# Designing a minibinder for a YbjN domain-containing protein

The target is a YbjN domain-containing protein from *Corynebacterium nuruki*.

Target sequence: MRLDALTGLLDEAEVDYQISNGVAVVVLPGEKRLKTNALFIPQDGMFRVEAFVCRAVEEAHTEVYRLLLQHNRRAFGVHYTLDNNNDIYLAGQLPDSVTAEDIQRVLGQILELADGDFNHILELGFESSIRREWKWRLKRGEPTFNLAAFQRLRPDYEEGRPESPVAPGEGTLPPAPGQ

Starting binder: MTIEEIDKELDRLEEEYMKDPENASEELRKRAEELVKEAFRIDLTEGNRIYQQVYGDPFSPLGLLEDFPNPKDFLEE

All structures and binding outcomes here are computed, not measured.

## The binder's third helix and the loop beyond

Q: What does P61K, a substitution in the binder's loop, do?

A: Computed binding goes up sharply. Proline makes no lasting target contact, whereas Lys61 forms a salt bridge with target Glu133 and rests against Trp136. These gains probably outweigh the like charge of the target's nearby Arg137. This design becomes the reference, the best so far, on which the next step builds.

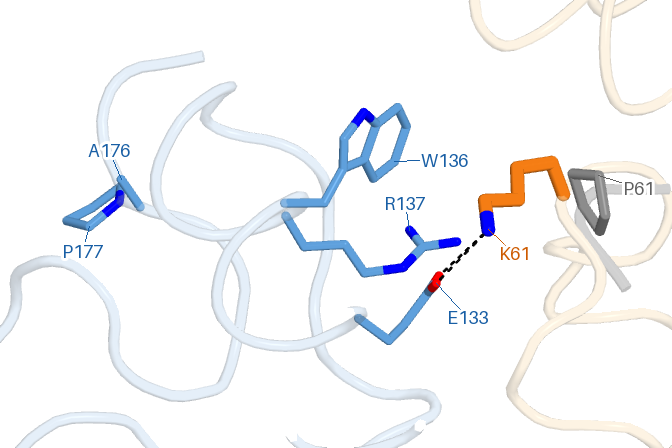
P61K near target Glu133, Trp136 and Arg137, with the old side chain gray, the new one orange and target residues blue. In every panel, a dashed line is a polar contact in that particular model; the discussion ignores those that don't recur across predictions.

Q: What happens with L44V+Q53I+F59T, spanning helix 3 and the loop?

A: The design ranks far better and becomes the reference. Val44 keeps leucine's contacts with target Ser20 and Val23. Ile53 retains target Phe52 and adds Arg55, plausibly a good nonpolar fit against the ring and arginine's carbon chain. Thr59 gives up target Phe126 but stays against Ser129, Ile130 and Glu133. No single substitution can take the credit.

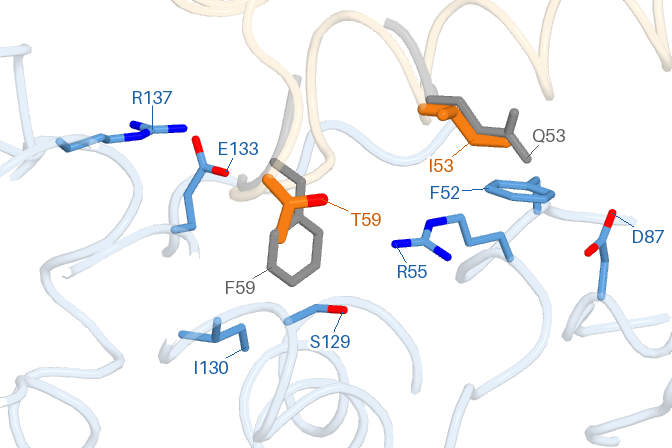
Q53I+F59T with target Phe52, Arg55, Ser129, Ile130 and Glu133.

Q: How does V44A+K61L+L64F fare in the same helix and loop?

A: It is predicted to bind far worse, so the reference stays. Ala44 keeps valine's partners, but Leu61 loses target Glu133 and Trp136. Phe64 retains target Arg137 while losing leucine's contacts with Pro143 and Phe145. The loop losses are plausible causes, though this step cannot separate them.

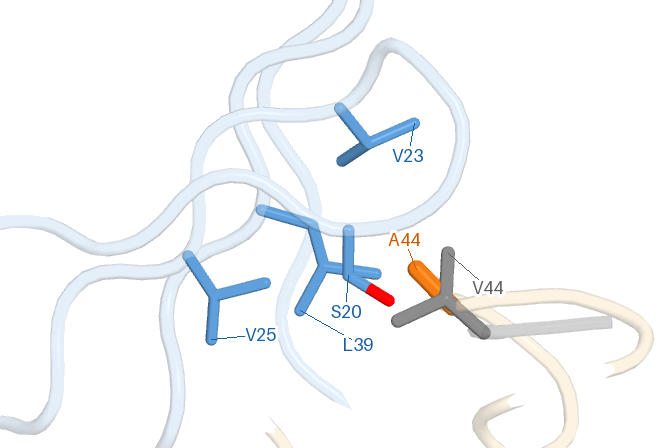
V44A beside target Ser20, Val23, Val25 and Leu39.

Q: What about F40R+T45R+P58N, in helix 2, helix 3 and the loop respectively?

A: The result is a large predicted loss, and none is kept. Arg40 gains a backbone hydrogen bond with target Asn21. Where threonine only grazes the target, Arg45 forms a salt bridge with Glu50 but approaches the target's positive Arg48. Asn58 trades proline's contacts with target Leu122, Phe150 and Arg137 for Asn146. The binder shifts, and its Asp57 loses a salt bridge with target Arg55. The new polar bonds apparently cannot compensate.

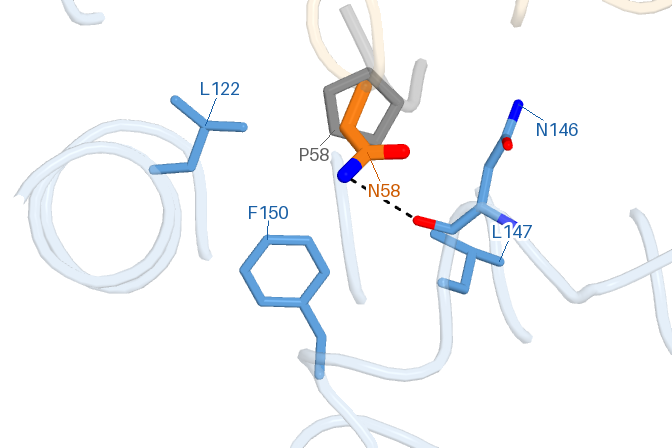
P58N among target Leu122, Asn146, Leu147 and Phe150.

## Along binder helices 2 and 3

Q: What does F40G do in helix 2?

A: Computed binding drops steeply, and Phe40 stays. Phenylalanine only brushes target Ser20 and Asn21, and glycine still brushes Asn21, so contacts explain little. Flexible glycine may destabilize the helix.

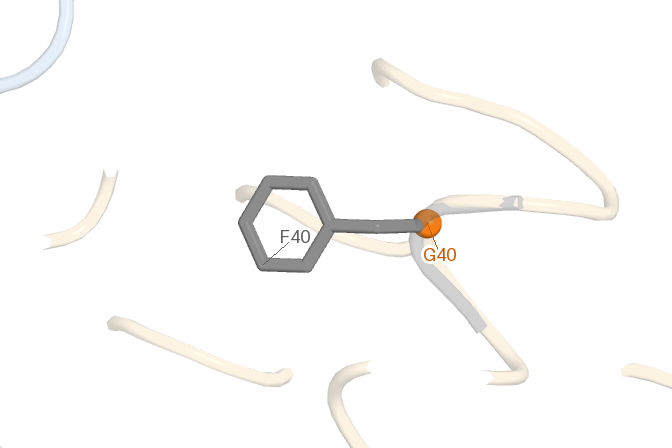
F40G, with no target residue close enough to draw.

Q: And R49I, in helix 3?

A: It is far inferior by the score and is dropped. Both side chains lie against target Phe52, while elsewhere binder Leu64 loses target Phe145. Arginine's flat, positive end may suit an aromatic ring better than isoleucine does, but the contacts do not establish this.

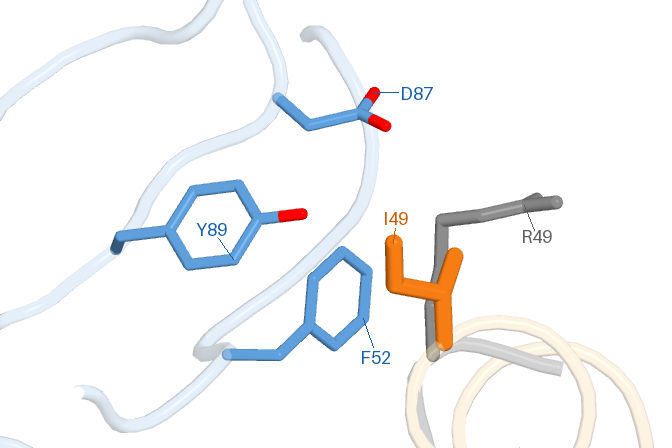
R49I near target Phe52, Asp87 and Tyr89.

## The loop and the target's strands

Q: Where does the loop substitution P58W rank?

A: It ranks far worse, and proline remains. Pro58 nestles against target Leu122 and Phe150, with a backbone hydrogen bond to Arg137. The tryptophan variant cannot be placed reliably, so its contacts are unknown. A compact, rigid, nonpolar residue may matter here, which also fits the earlier step containing Asn58.

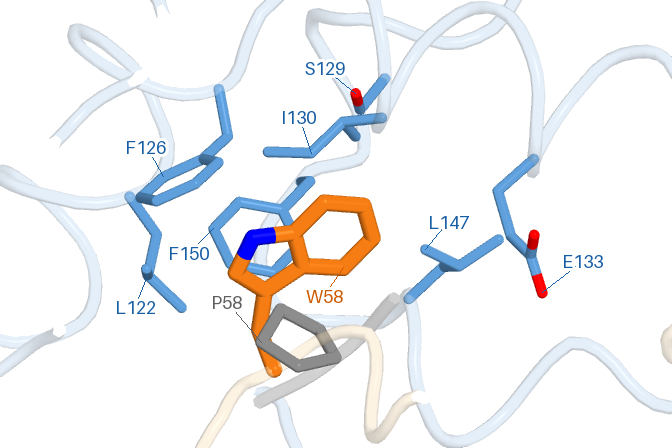
P58W with target Leu122, Phe126, Ile130 and Phe150.

Q: What follows from D67E, further along the loop?

A: Computed binding is essentially unchanged, and the reference stands. The longer Glu67 keeps aspartate's contact with target Phe145 but lacks its salt bridge to Arg33, suggesting that this bridge contributes little.

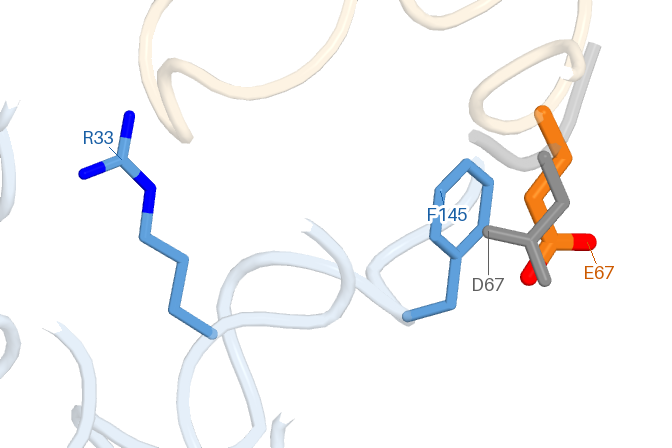
D67E beside target Arg33 and Phe145.

Q: How does V44P+T45L+K61P, in helix 3 and the loop, compare?

A: It is predicted to bind much worse and is set aside. Pro44 adds target Asn21 to valine's contacts, and Leu45 meets target Leu39, Ile41 and Glu50 more fully than threonine does. Pro61, however, loses target Glu133 and Trp136. Reversing the first step probably costs much, and proline at 44 may also strain the helix.

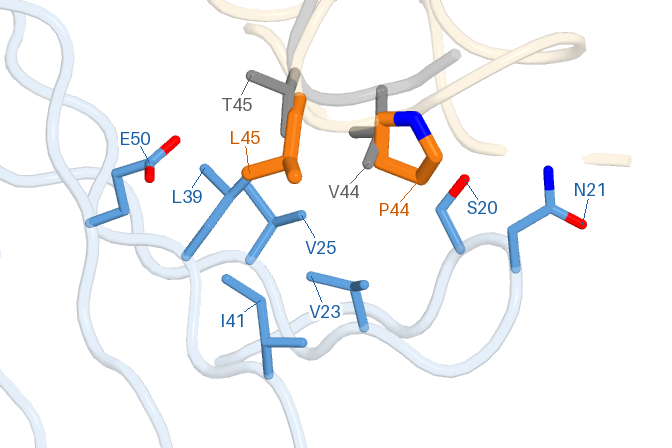
V44P+T45L with target Ser20, Val23, Leu39, Ile41 and Glu50.

## Binder helix 1 and target Trp136

Q: What is the effect of Y17D?

A: A large predicted loss follows, so Tyr17 stays. Tyrosine leans against target Trp136 and hydrogen-bonds to Glu142, while aspartate scarcely reaches Trp136. Losing the ring and placing an acid near the target's glutamate may both contribute.

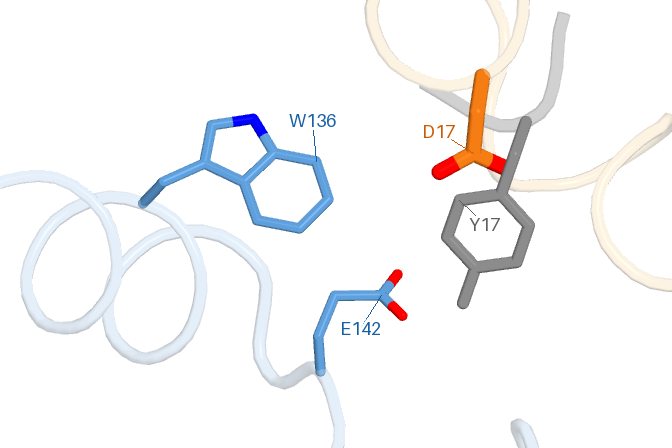
Y17D near target Trp136 and Glu142.

Q: What about its neighbor, M18W?

A: It ranks worse and is not kept. Trp18 preserves methionine's contact with target Trp136 and adds Glu133. However, binder Tyr17 and Arg41 lose their hydrogen bonds to target Glu142 and Asn21, respectively. Accommodating the bulky ring may disturb the fit elsewhere.

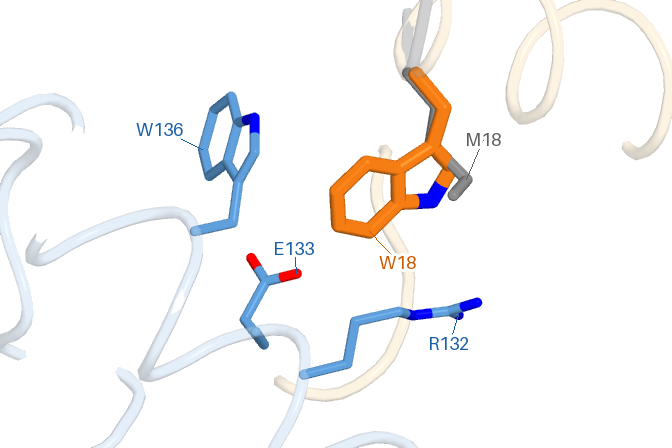
M18W near target Arg132, Glu133 and Trp136, with the old binder overlaid on the new pose.

## Binder helix 3 near target Phe52 and Lys35

Q: What comes of Q52D+I53T+K61E, in helix 3 and the loop?

A: Computed binding goes down sharply, and the reference holds. There, Gln52 hydrogen-bonds to the backbone of target Lys35, and both Gln52 and Ile53 touch target Phe52. The variant's placement is too uncertain to read. Glu61 might repel target Glu133, which lysine attracts, but the individual effects are unresolved.

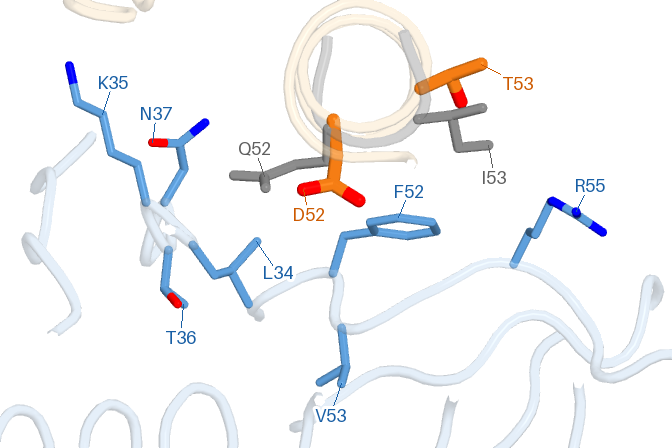
Q52D+I53T with target Lys35, Asn37, Phe52 and Arg55.

Q: How does R49H+I53L+G56M, all within helix 3, fare?

A: It ranks much worse and is discarded. His49 keeps target Phe52 and adds a hydrogen bond to Asp87, while Leu53 keeps isoleucine's partners. Met56 presses against target Leu34 and Lys35, whereas glycine hardly meets the target. Binder Leu64 and Phe68 lose target Phe145 and Leu34, respectively, so the combination may displace the loop.

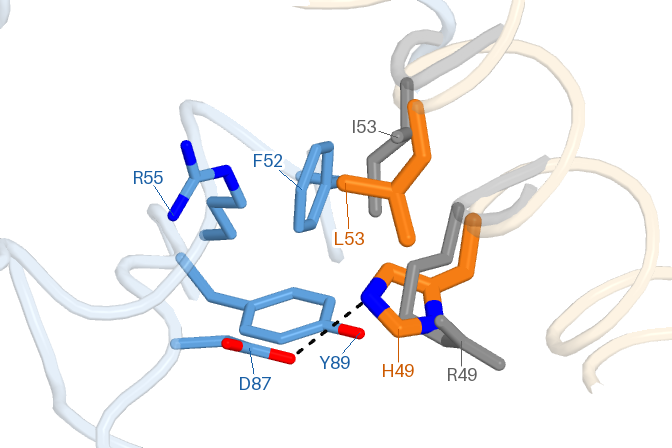
R49H+I53L near target Phe52, Arg55, Asp87 and Tyr89.

Q: What does G56E do alone?

A: It is far inferior by the score, and Gly56 remains. Glu56 reaches target Leu34 and Lys35, hydrogen-bonding to the latter's backbone. Meanwhile binder Phe68 loses Lys35, and Leu64 loses target Phe145. As with methionine, a long side chain here may take room that the loop needs.

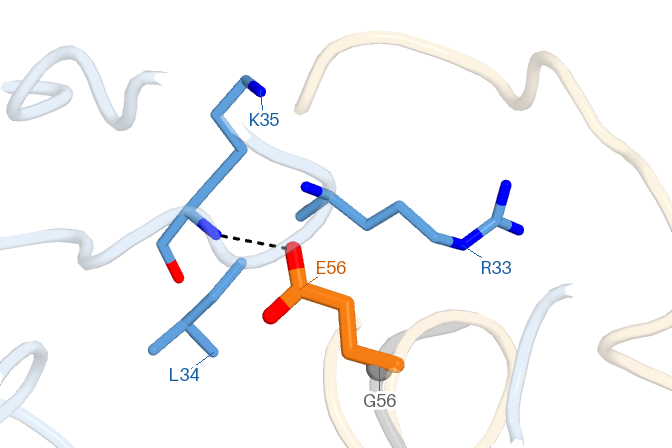
G56E beside target Arg33, Leu34 and Lys35.

## The binder's C-terminal stretch

Q: What happens with F68P, in the loop?

A: The design is predicted to bind better and becomes the reference. Pro68 keeps target Arg33 and Leu34 but gives up phenylalanine's contact and backbone hydrogen bond with Lys35. Binder Tyr51 and Tyr55 now reach target Leu34, and Pro58 reaches target Ile130. The smaller, stiffer residue may let its surroundings settle closer.

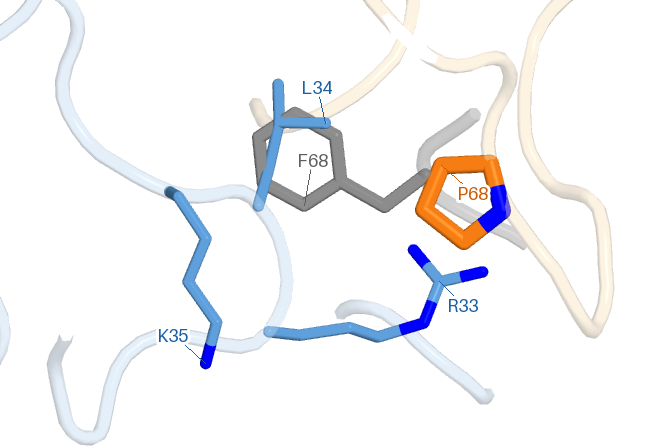
F68P with target Arg33, Leu34 and Lys35.

Q: And E76A, near the binder's C-terminus?

A: It ranks about the same and is not adopted. Glutamate only skims target Gln18 through Asn21, and alanine skims Ile19 and Ser20, so neither seems to contribute much.

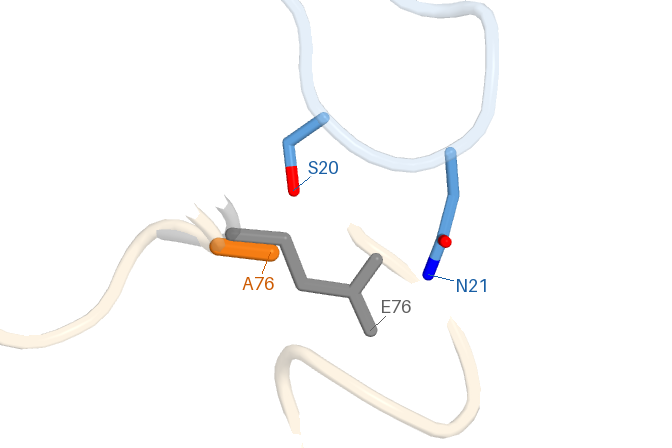
E76A near target Ser20 and Asn21.

## The whole interface

The best design carries L44V+Q53I+F59T+P61K+F68P. It ranks far better than the start, and its interface is confidently predicted.

Final binder: MTIEEIDKELDRLEEEYMKDPENASEELRKRAEELVKEAFRIDVTEGNRIYQIVYGDPTSKLGLLEDPPNPKDFLEE

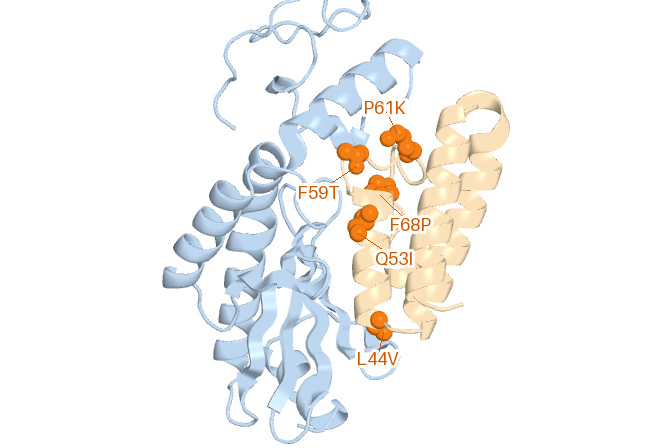
The final complex, with the target pale blue, the binder pale orange and side chains that differ from the start as orange spheres.

Around target Trp136, the predictions favor a binder with positive Lys61 to pair with Glu133, aromatic Tyr17 to hydrogen-bond with Glu142, and flexible Met18. Against target Phe52, they favor the binder's long Arg49, together with polar Gln52 and nonpolar Ile53. Compact prolines suit binder position 58, facing target Leu122 and Phe150, and position 68, facing target Arg33 and Leu34. Binder Val44 and Thr59 belong to the preferred set, although they, like Gln52 and Ile53, are tested only in combinations.

The predictions argue against removing the binder's positive charge at 61, putting an acid at 17, adding bulk at 18, 56 or 58, or placing glycine at 40. They also suggest judging each new contact by what it displaces, since several variants gain a hydrogen bond or salt bridge and still rank worse.